User: The target is a DUF6252 family protein from Xanthomarina gelatinilytica.

Target sequence: MKKILILVLILNFACSNDDITEIQNNGTGGISCLVNGQVLKPKTNSVFGPSTQYFKIYDDQGITYINVGFYNKNSNSEWKIVDIYIPNIEYRDSITNQINSLVGTYNLKENNGTNSYGTYDINVLDNFPTYTTTENHNGELKIDYHDIDNFIVSGTFWFNAVDENGEIVEIREGRFDKEINN

Starting minibinder: SKEELKEIFDRAFSELQKEYGHVPIRDFVKFFNKAEEIVKNLPEEEAKKELEEVIEEARKYLEELKKR

Predicted starting complex, target first:
């Protein structure tokens, strides 16, 4: 392949990322990513449903979790949902009760109750499978910025995920810039 | 009105979240879809009744999930 041809191809594909959200470290950038090379952004055409994008901290059976993700709904038969779960967060210091920094790197792999993991769902029909991270199809979430006083978090993510049939999805260039849900 | 129906459903969804804790969106997709179709296809009084039935169906589903 000629060097000039490669440069032209790179320029042509650069325009495909113009619609992806930007991190501004102020909670307004939102969440988006590439799913198998195509931009996915929060969207709904419904008056029903929760917020299309979120960074949640919640307790379940004495364990504190982060859930960060978003969905894109084009129709009742096409929901696309990206979720990341991070268990065992010490959000508040056990002695001072002050909020800890969440800045760090979280490996996404097999959901075994203690690992962080990612999922991708398409609800075209009630019976289609979930894609999830495993030891062999894994990824990473980085929290790069945490404004504790204003409850703002920003960072990036990527992961591979696999369904029960061995089909693989590639989540790339993920970014988030969100207010934390209390 | 549609605003009243949305308020009824959103309040019930919020109460379910408080009662059952974190609920992944994938587990609620079918109930959101049902709510959308109900409001689209039925007059307000019938839609309100049907939405209350969807909320109860969602509650039963969440109870089944907790049983393991």

Advisor: All structures and outcomes here are model predictions, not experimental results.

User: The first trial is K6M, in helix 1. Binder Lys6 touches target Val47 and hydrogen-bonds to its backbone. True or false: the variant is predicted to bind better.

Advisor: False, they tie. Met6 reaches target Phe48, but binder Phe9 and Ala35 leave it, perhaps an even trade. The starting design remains the parent, the running best.

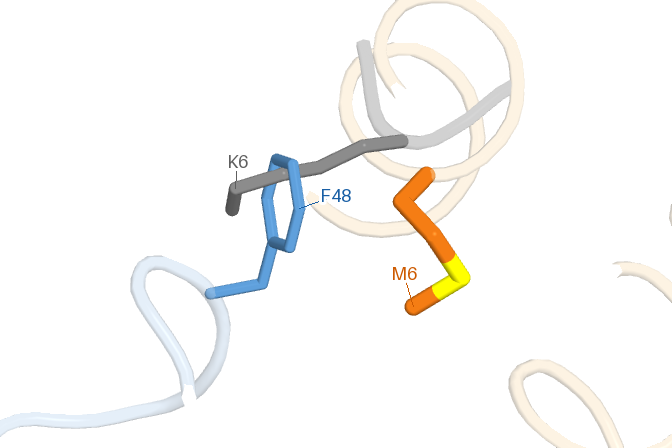
K6M near Phe48, with the old side chain gray, the new one orange and target residues blue. Throughout, dashed lines are the polar contacts of just the one model drawn; only those that persist from model to model count as bonds in the text.

User: Loop residue Pro24 grazes target Tyr85. Does P24S weaken or strengthen the predicted grip?

Advisor: Neither. Serine also just brushes Tyr85, so little seems at stake.

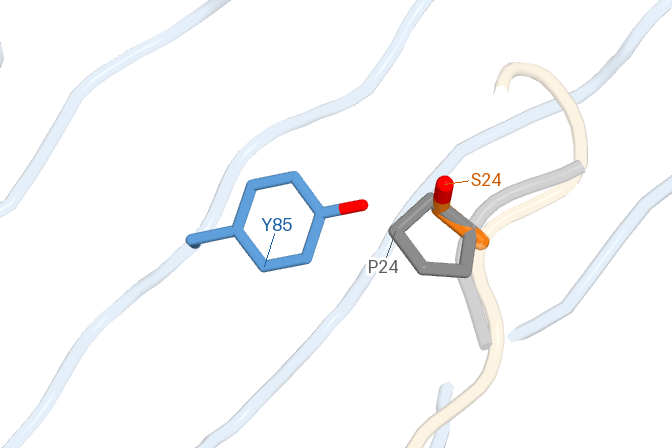
P24S near target Tyr85.

User: Next come L5F, F9Y, R26F and A35D. Phe9, Ala35 and, faintly, Leu5 touch target Phe48; Arg26 bonds to target Asp121 and Thr130. Is the variant likely stickier?

Advisor: No, it is predicted to be far less sticky, with no reliable pose. Losing a salt bridge or putting charge beside Phe48 could hurt, but neither is isolated.

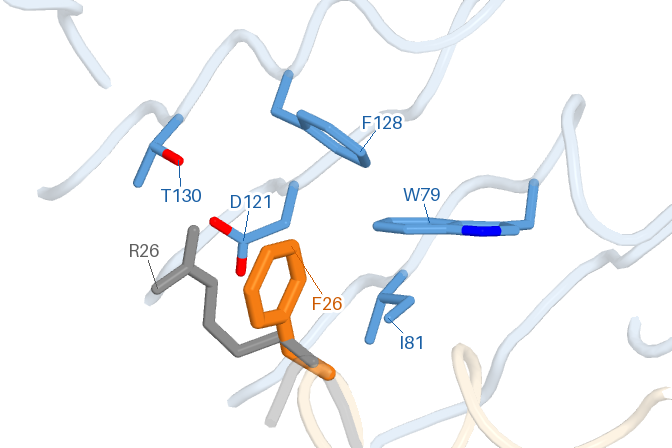
R26F near target Trp79, Asp121 and Thr130.

User: Phe32, in helix 2, rests on target Gly49, Pro50 and Trp79. Is predicted binding better after F32L?

Advisor: No, unchanged. Leucine touches target Phe48 and Trp79, while binder Phe13 picks up Pro50, possibly compensating for the missing ring.

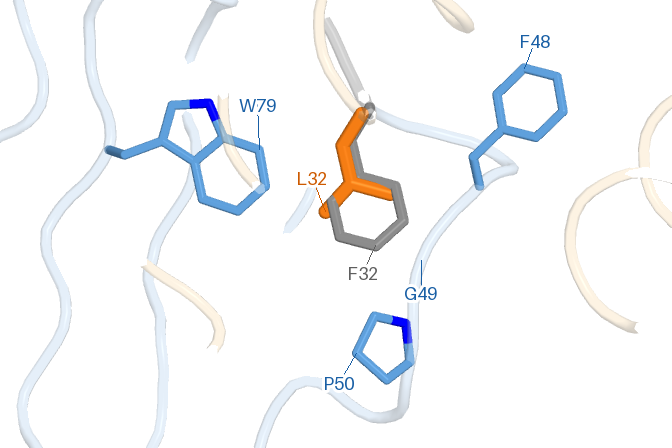
F32L near target Phe48, Gly49, Pro50 and Trp79.

User: Ile25, starting helix 2, nestles among target Pro50, Tyr54, Tyr71, Trp79 and Ile81. True or false: I25A is predicted to outperform the parent.

Advisor: False, it underperforms. Alanine reaches only Ile81, probably leaving this hydrophobic pocket underfilled.

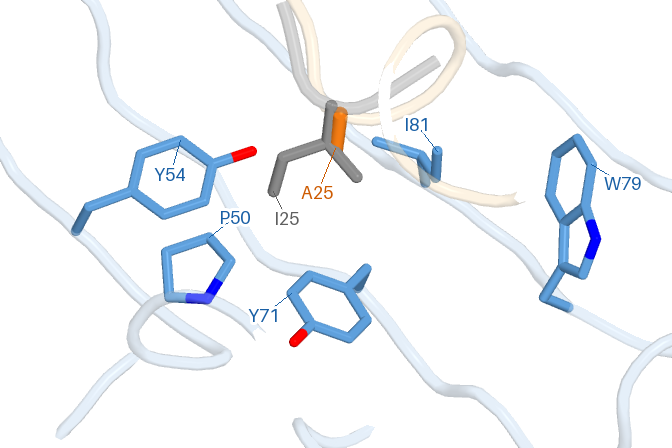
I25A among target Pro50, Tyr54, Tyr71, Trp79 and Ile81.

User: Arg68, the binder's tail, has no lasting target contact. Does R68F weaken or strengthen the modelled grip?

Advisor: Neither. Phenylalanine finds no steady partner either.

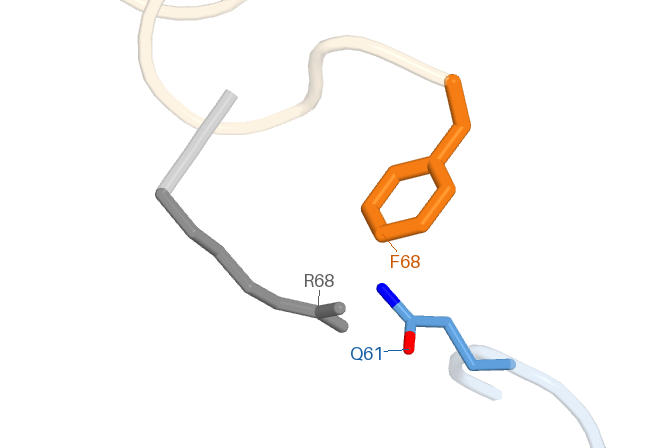
R68F with target Gln61.

User: Is F32Y, at the ring lying on target Gly49, Pro50 and Trp79, likely to make the binder stickier?

Advisor: Yes, it is predicted to be stickier and becomes the parent. Tyrosine keeps those contacts and adds target Phe48. Its slightly longer reach may cover the patch better; no hydrogen bond to the target appears.

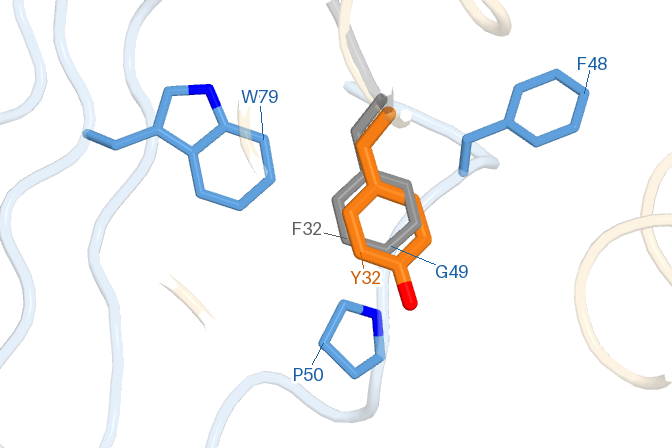
F32Y near target Phe48, Gly49, Pro50 and Trp79.

User: Now K6R, H22Y, N33Q and E36D. Lys6 touches target Val47, and loop residue His22 meets target Tyr58, Asn67 and Tyr85. In helix 2, Asn33 hydrogen-bonds to target Asn76 and Trp79, and Glu36 to Ser46. Is predicted binding better?

Advisor: No, worse. Asp36 gains a salt bridge to target Lys73, but Gln33 lacks the Trp79 hydrogen bond, Tyr22 leaves Tyr85, and Ile25 slips off target Ile81. The losses may outweigh the gains, though no swap can be singled out.

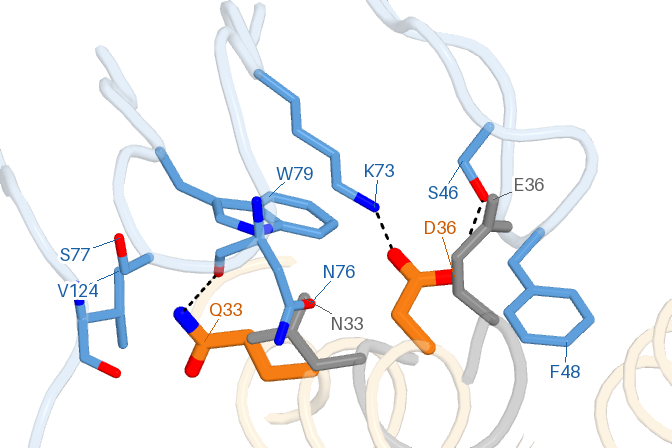
N33Q and E36D near target Ser46, Lys73, Asn76 and Trp79.

User: Take R26E, A35V, E36R and E37V, all in helix 2. The old residues meet target Asp121, Phe48, Ser46 and Asn76, respectively. True or false: the variant is predicted to beat the parent.

Advisor: False, it falls far behind, with no dependable docking. The charge reversals plausibly create repulsion near target Asp121 and Lys73.

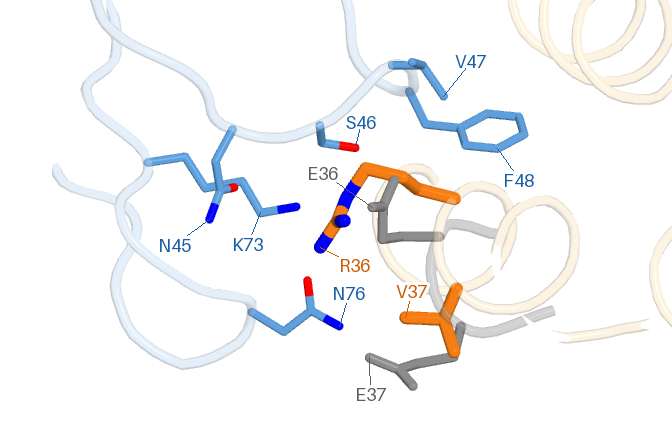
E36R and E37V overlaid on the parent's pose, near target Ser46, Lys73 and Asn76.

User: Gly21, in the loop, makes no steady target contact. Does G21P weaken or strengthen the computed grip?

Advisor: Neither. Proline settles on target Tyr58, but His22 loses Tyr58 and Asn67, perhaps cancelling the gain.

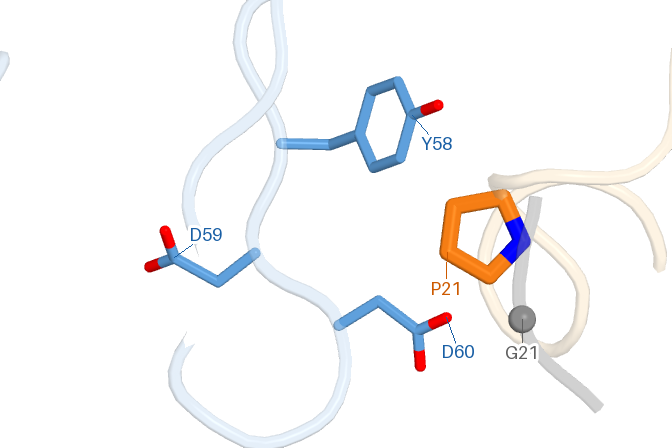
G21P near target Tyr58, Asp59 and Asp60.

User: Consider K6M, G21P, I25M and N33D together. Lys6 touches target Val47, Gly21 is free, Ile25 occupies the pocket, and Asn33 bonds to target Asn76 and Trp79. Likely stickier?

Advisor: Yes, the prediction improves, and this becomes the parent. The pose shifts: Glu3, Met6, Glu7 and Asp10 gather around target Phe48. Pro21 meets Tyr58, Met25 keeps most pocket contacts, and Asp33 forms a salt bridge with target Lys73 while still bonding to Trp79. K6M and G21P each tied alone, so the gain may come from the other swaps or from the combination.

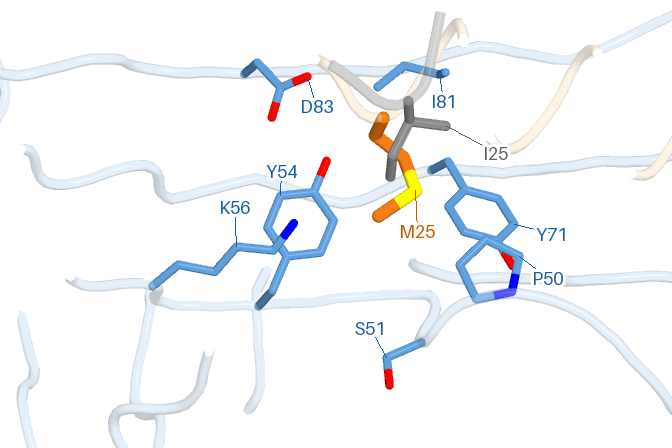
I25M near target Pro50, Tyr54, Tyr71 and Ile81.

User: His22 now lies against target Tyr58 and Asp60. Is predicted binding better after H22F?

Advisor: Better, yes, and the swap is carried forward. Phenylalanine keeps both partners, and Arg68 gains a salt bridge to Asp60. A less polar ring probably suits Tyr58.

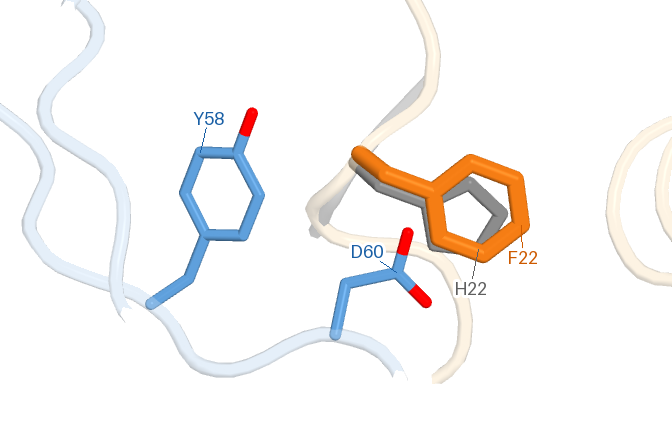
H22F near target Tyr58 and Asp60.

User: Asp10, in helix 1, touches target Phe48. True or false: D10I is predicted to outperform the parent.

Advisor: False, it does far worse. Isoleucine still touches Phe48, but binder Gln17, Val29 and Tyr32 lose target Pro50, Tyr71 and Phe48, respectively. The branched side chain may disturb how the helices sit, though the contacts hardly explain so large a drop.

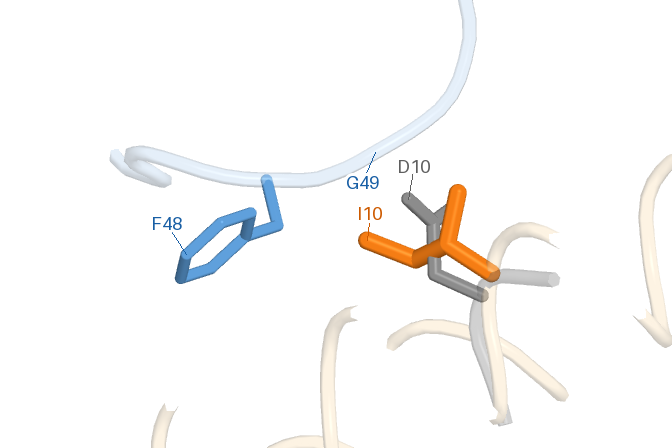
D10I near target Phe48 and Gly49.

User: Arg68 pairs with target Asp60. Does R68Q weaken or strengthen the predicted grip?

Advisor: Neither. The salt bridge disappears, suggesting that this pairing at the chain's end contributes little.

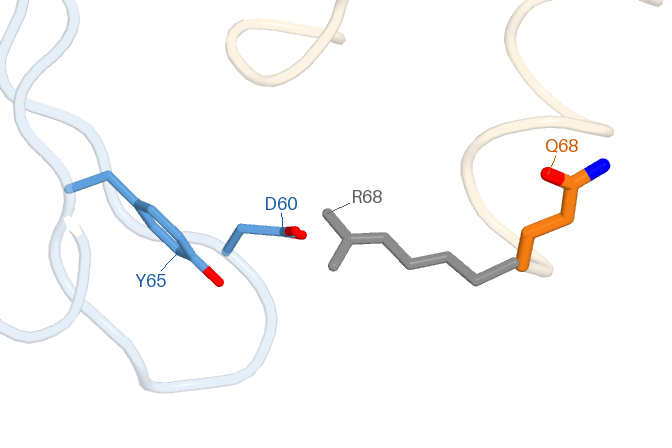
R68Q near target Asp60 and Tyr65.

User: Next are P21A, P24L, V29K and E36R. Pro21 touches target Tyr58 and Pro24 skims Tyr85. In helix 2, Val29 sits against target Tyr71, Trp79 and Ile81, and Glu36 bonds to Ser46 and Lys73. Likely stickier?

Advisor: No, it is predicted to be much less sticky, and its placement is uncertain. Lysine in a hydrophobic patch and arginine facing Lys73 are both suspects.

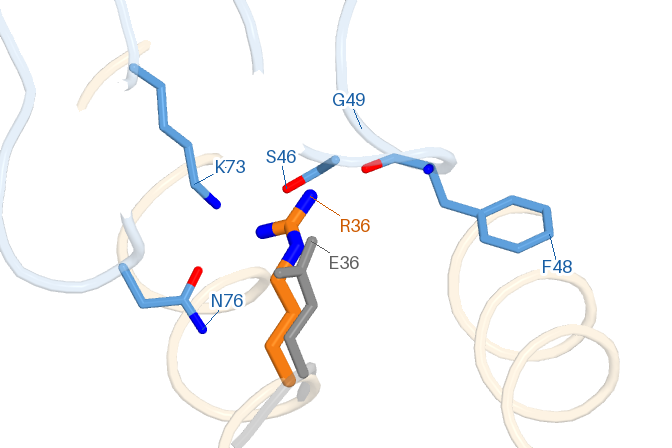
E36R overlaid on the parent's pose, near target Ser46 and Lys73.

User: What about E7P, D33T, E36R and E37A? Glu7 touches target Phe48, Asp33 and Glu36 pair with target Lys73, and Glu37 hydrogen-bonds to Asn76. Is predicted binding better?

Advisor: No, far worse. The pose moves, both salt bridges vanish, Arg36 sits near the like-charged Lys73, and Ala37 loses contact. Thr33's hydrogen bonds to target Asn76 and Asn123 apparently cannot compensate, and proline may also distort helix 1.

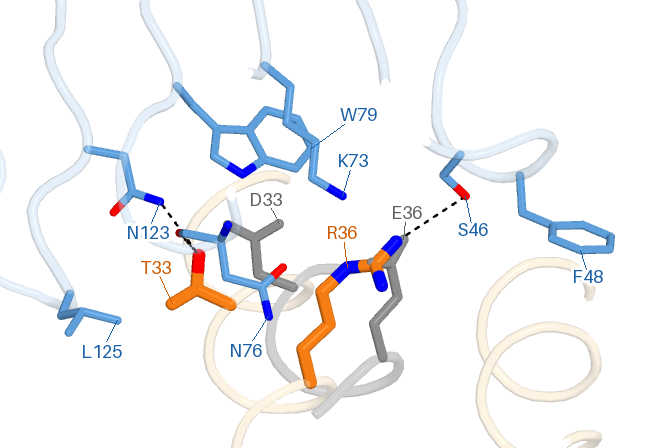
D33T and E36R near target Lys73, Asn76 and Asn123.

User: Met25 touches target Pro50, Tyr54, Tyr71 and Ile81. True or false: M25L is predicted to beat the parent.

Advisor: False, it underperforms. Leucine keeps those partners, but Gln17, Phe22 and Val29 lose target Pro50, Tyr58 and Tyr71, respectively. Flexible methionine may fit this pose with less disturbance to its neighbors.

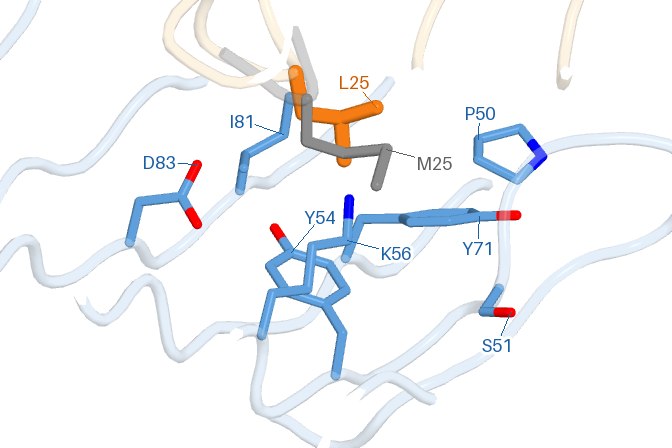
M25L near target Pro50, Tyr54, Tyr71 and Ile81.

User: Which design is best overall?

Advisor: The one carrying K6M, G21P, H22F, I25M, F32Y and N33D. It has a confidently modelled interface and is predicted to bind far better than the start.

Final sequence: SKEELMEIFDRAFSELQKEYPFVPMRDFVKFYDKAEEIVKNLPEEEAKKELEEVIEEARKYLEELKKR

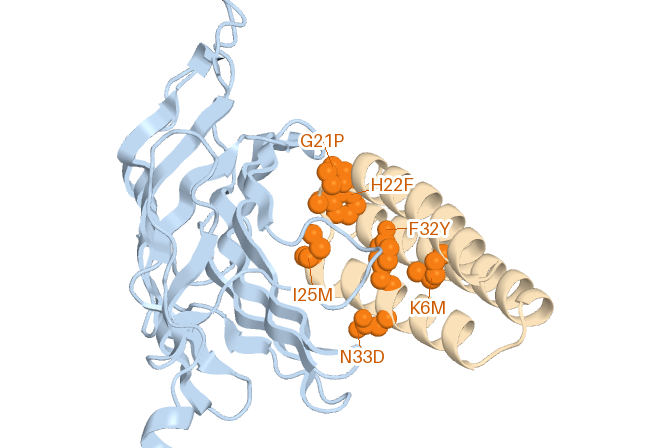
The final complex, with the target pale blue, the binder pale orange and changed side chains as orange spheres.

User: What does this target want from a binder?

Advisor: The predictions favor a sizeable hydrophobic side chain at binder position 25, with methionine ahead of leucine in the final pose, and Val29 alongside it on target Tyr71, Trp79 and Ile81. They favor tyrosine at 32 over target Phe48, Gly49 and Pro50, and phenylalanine at 22 against Tyr58. Helix 1 cradles Phe48, where Asp10 fares far better than isoleucine.

The best design also matches charges, with Asp33 and Glu36 facing target Lys73 and Arg26 facing Asp121, although those positions change only in combinations. Positions 24 and 68 tolerate the swaps tried. The predictions argue against shrinking residue 25 and, less certainly, against reversing those charges, putting proline in helix 1, or placing charge at 29 or 35.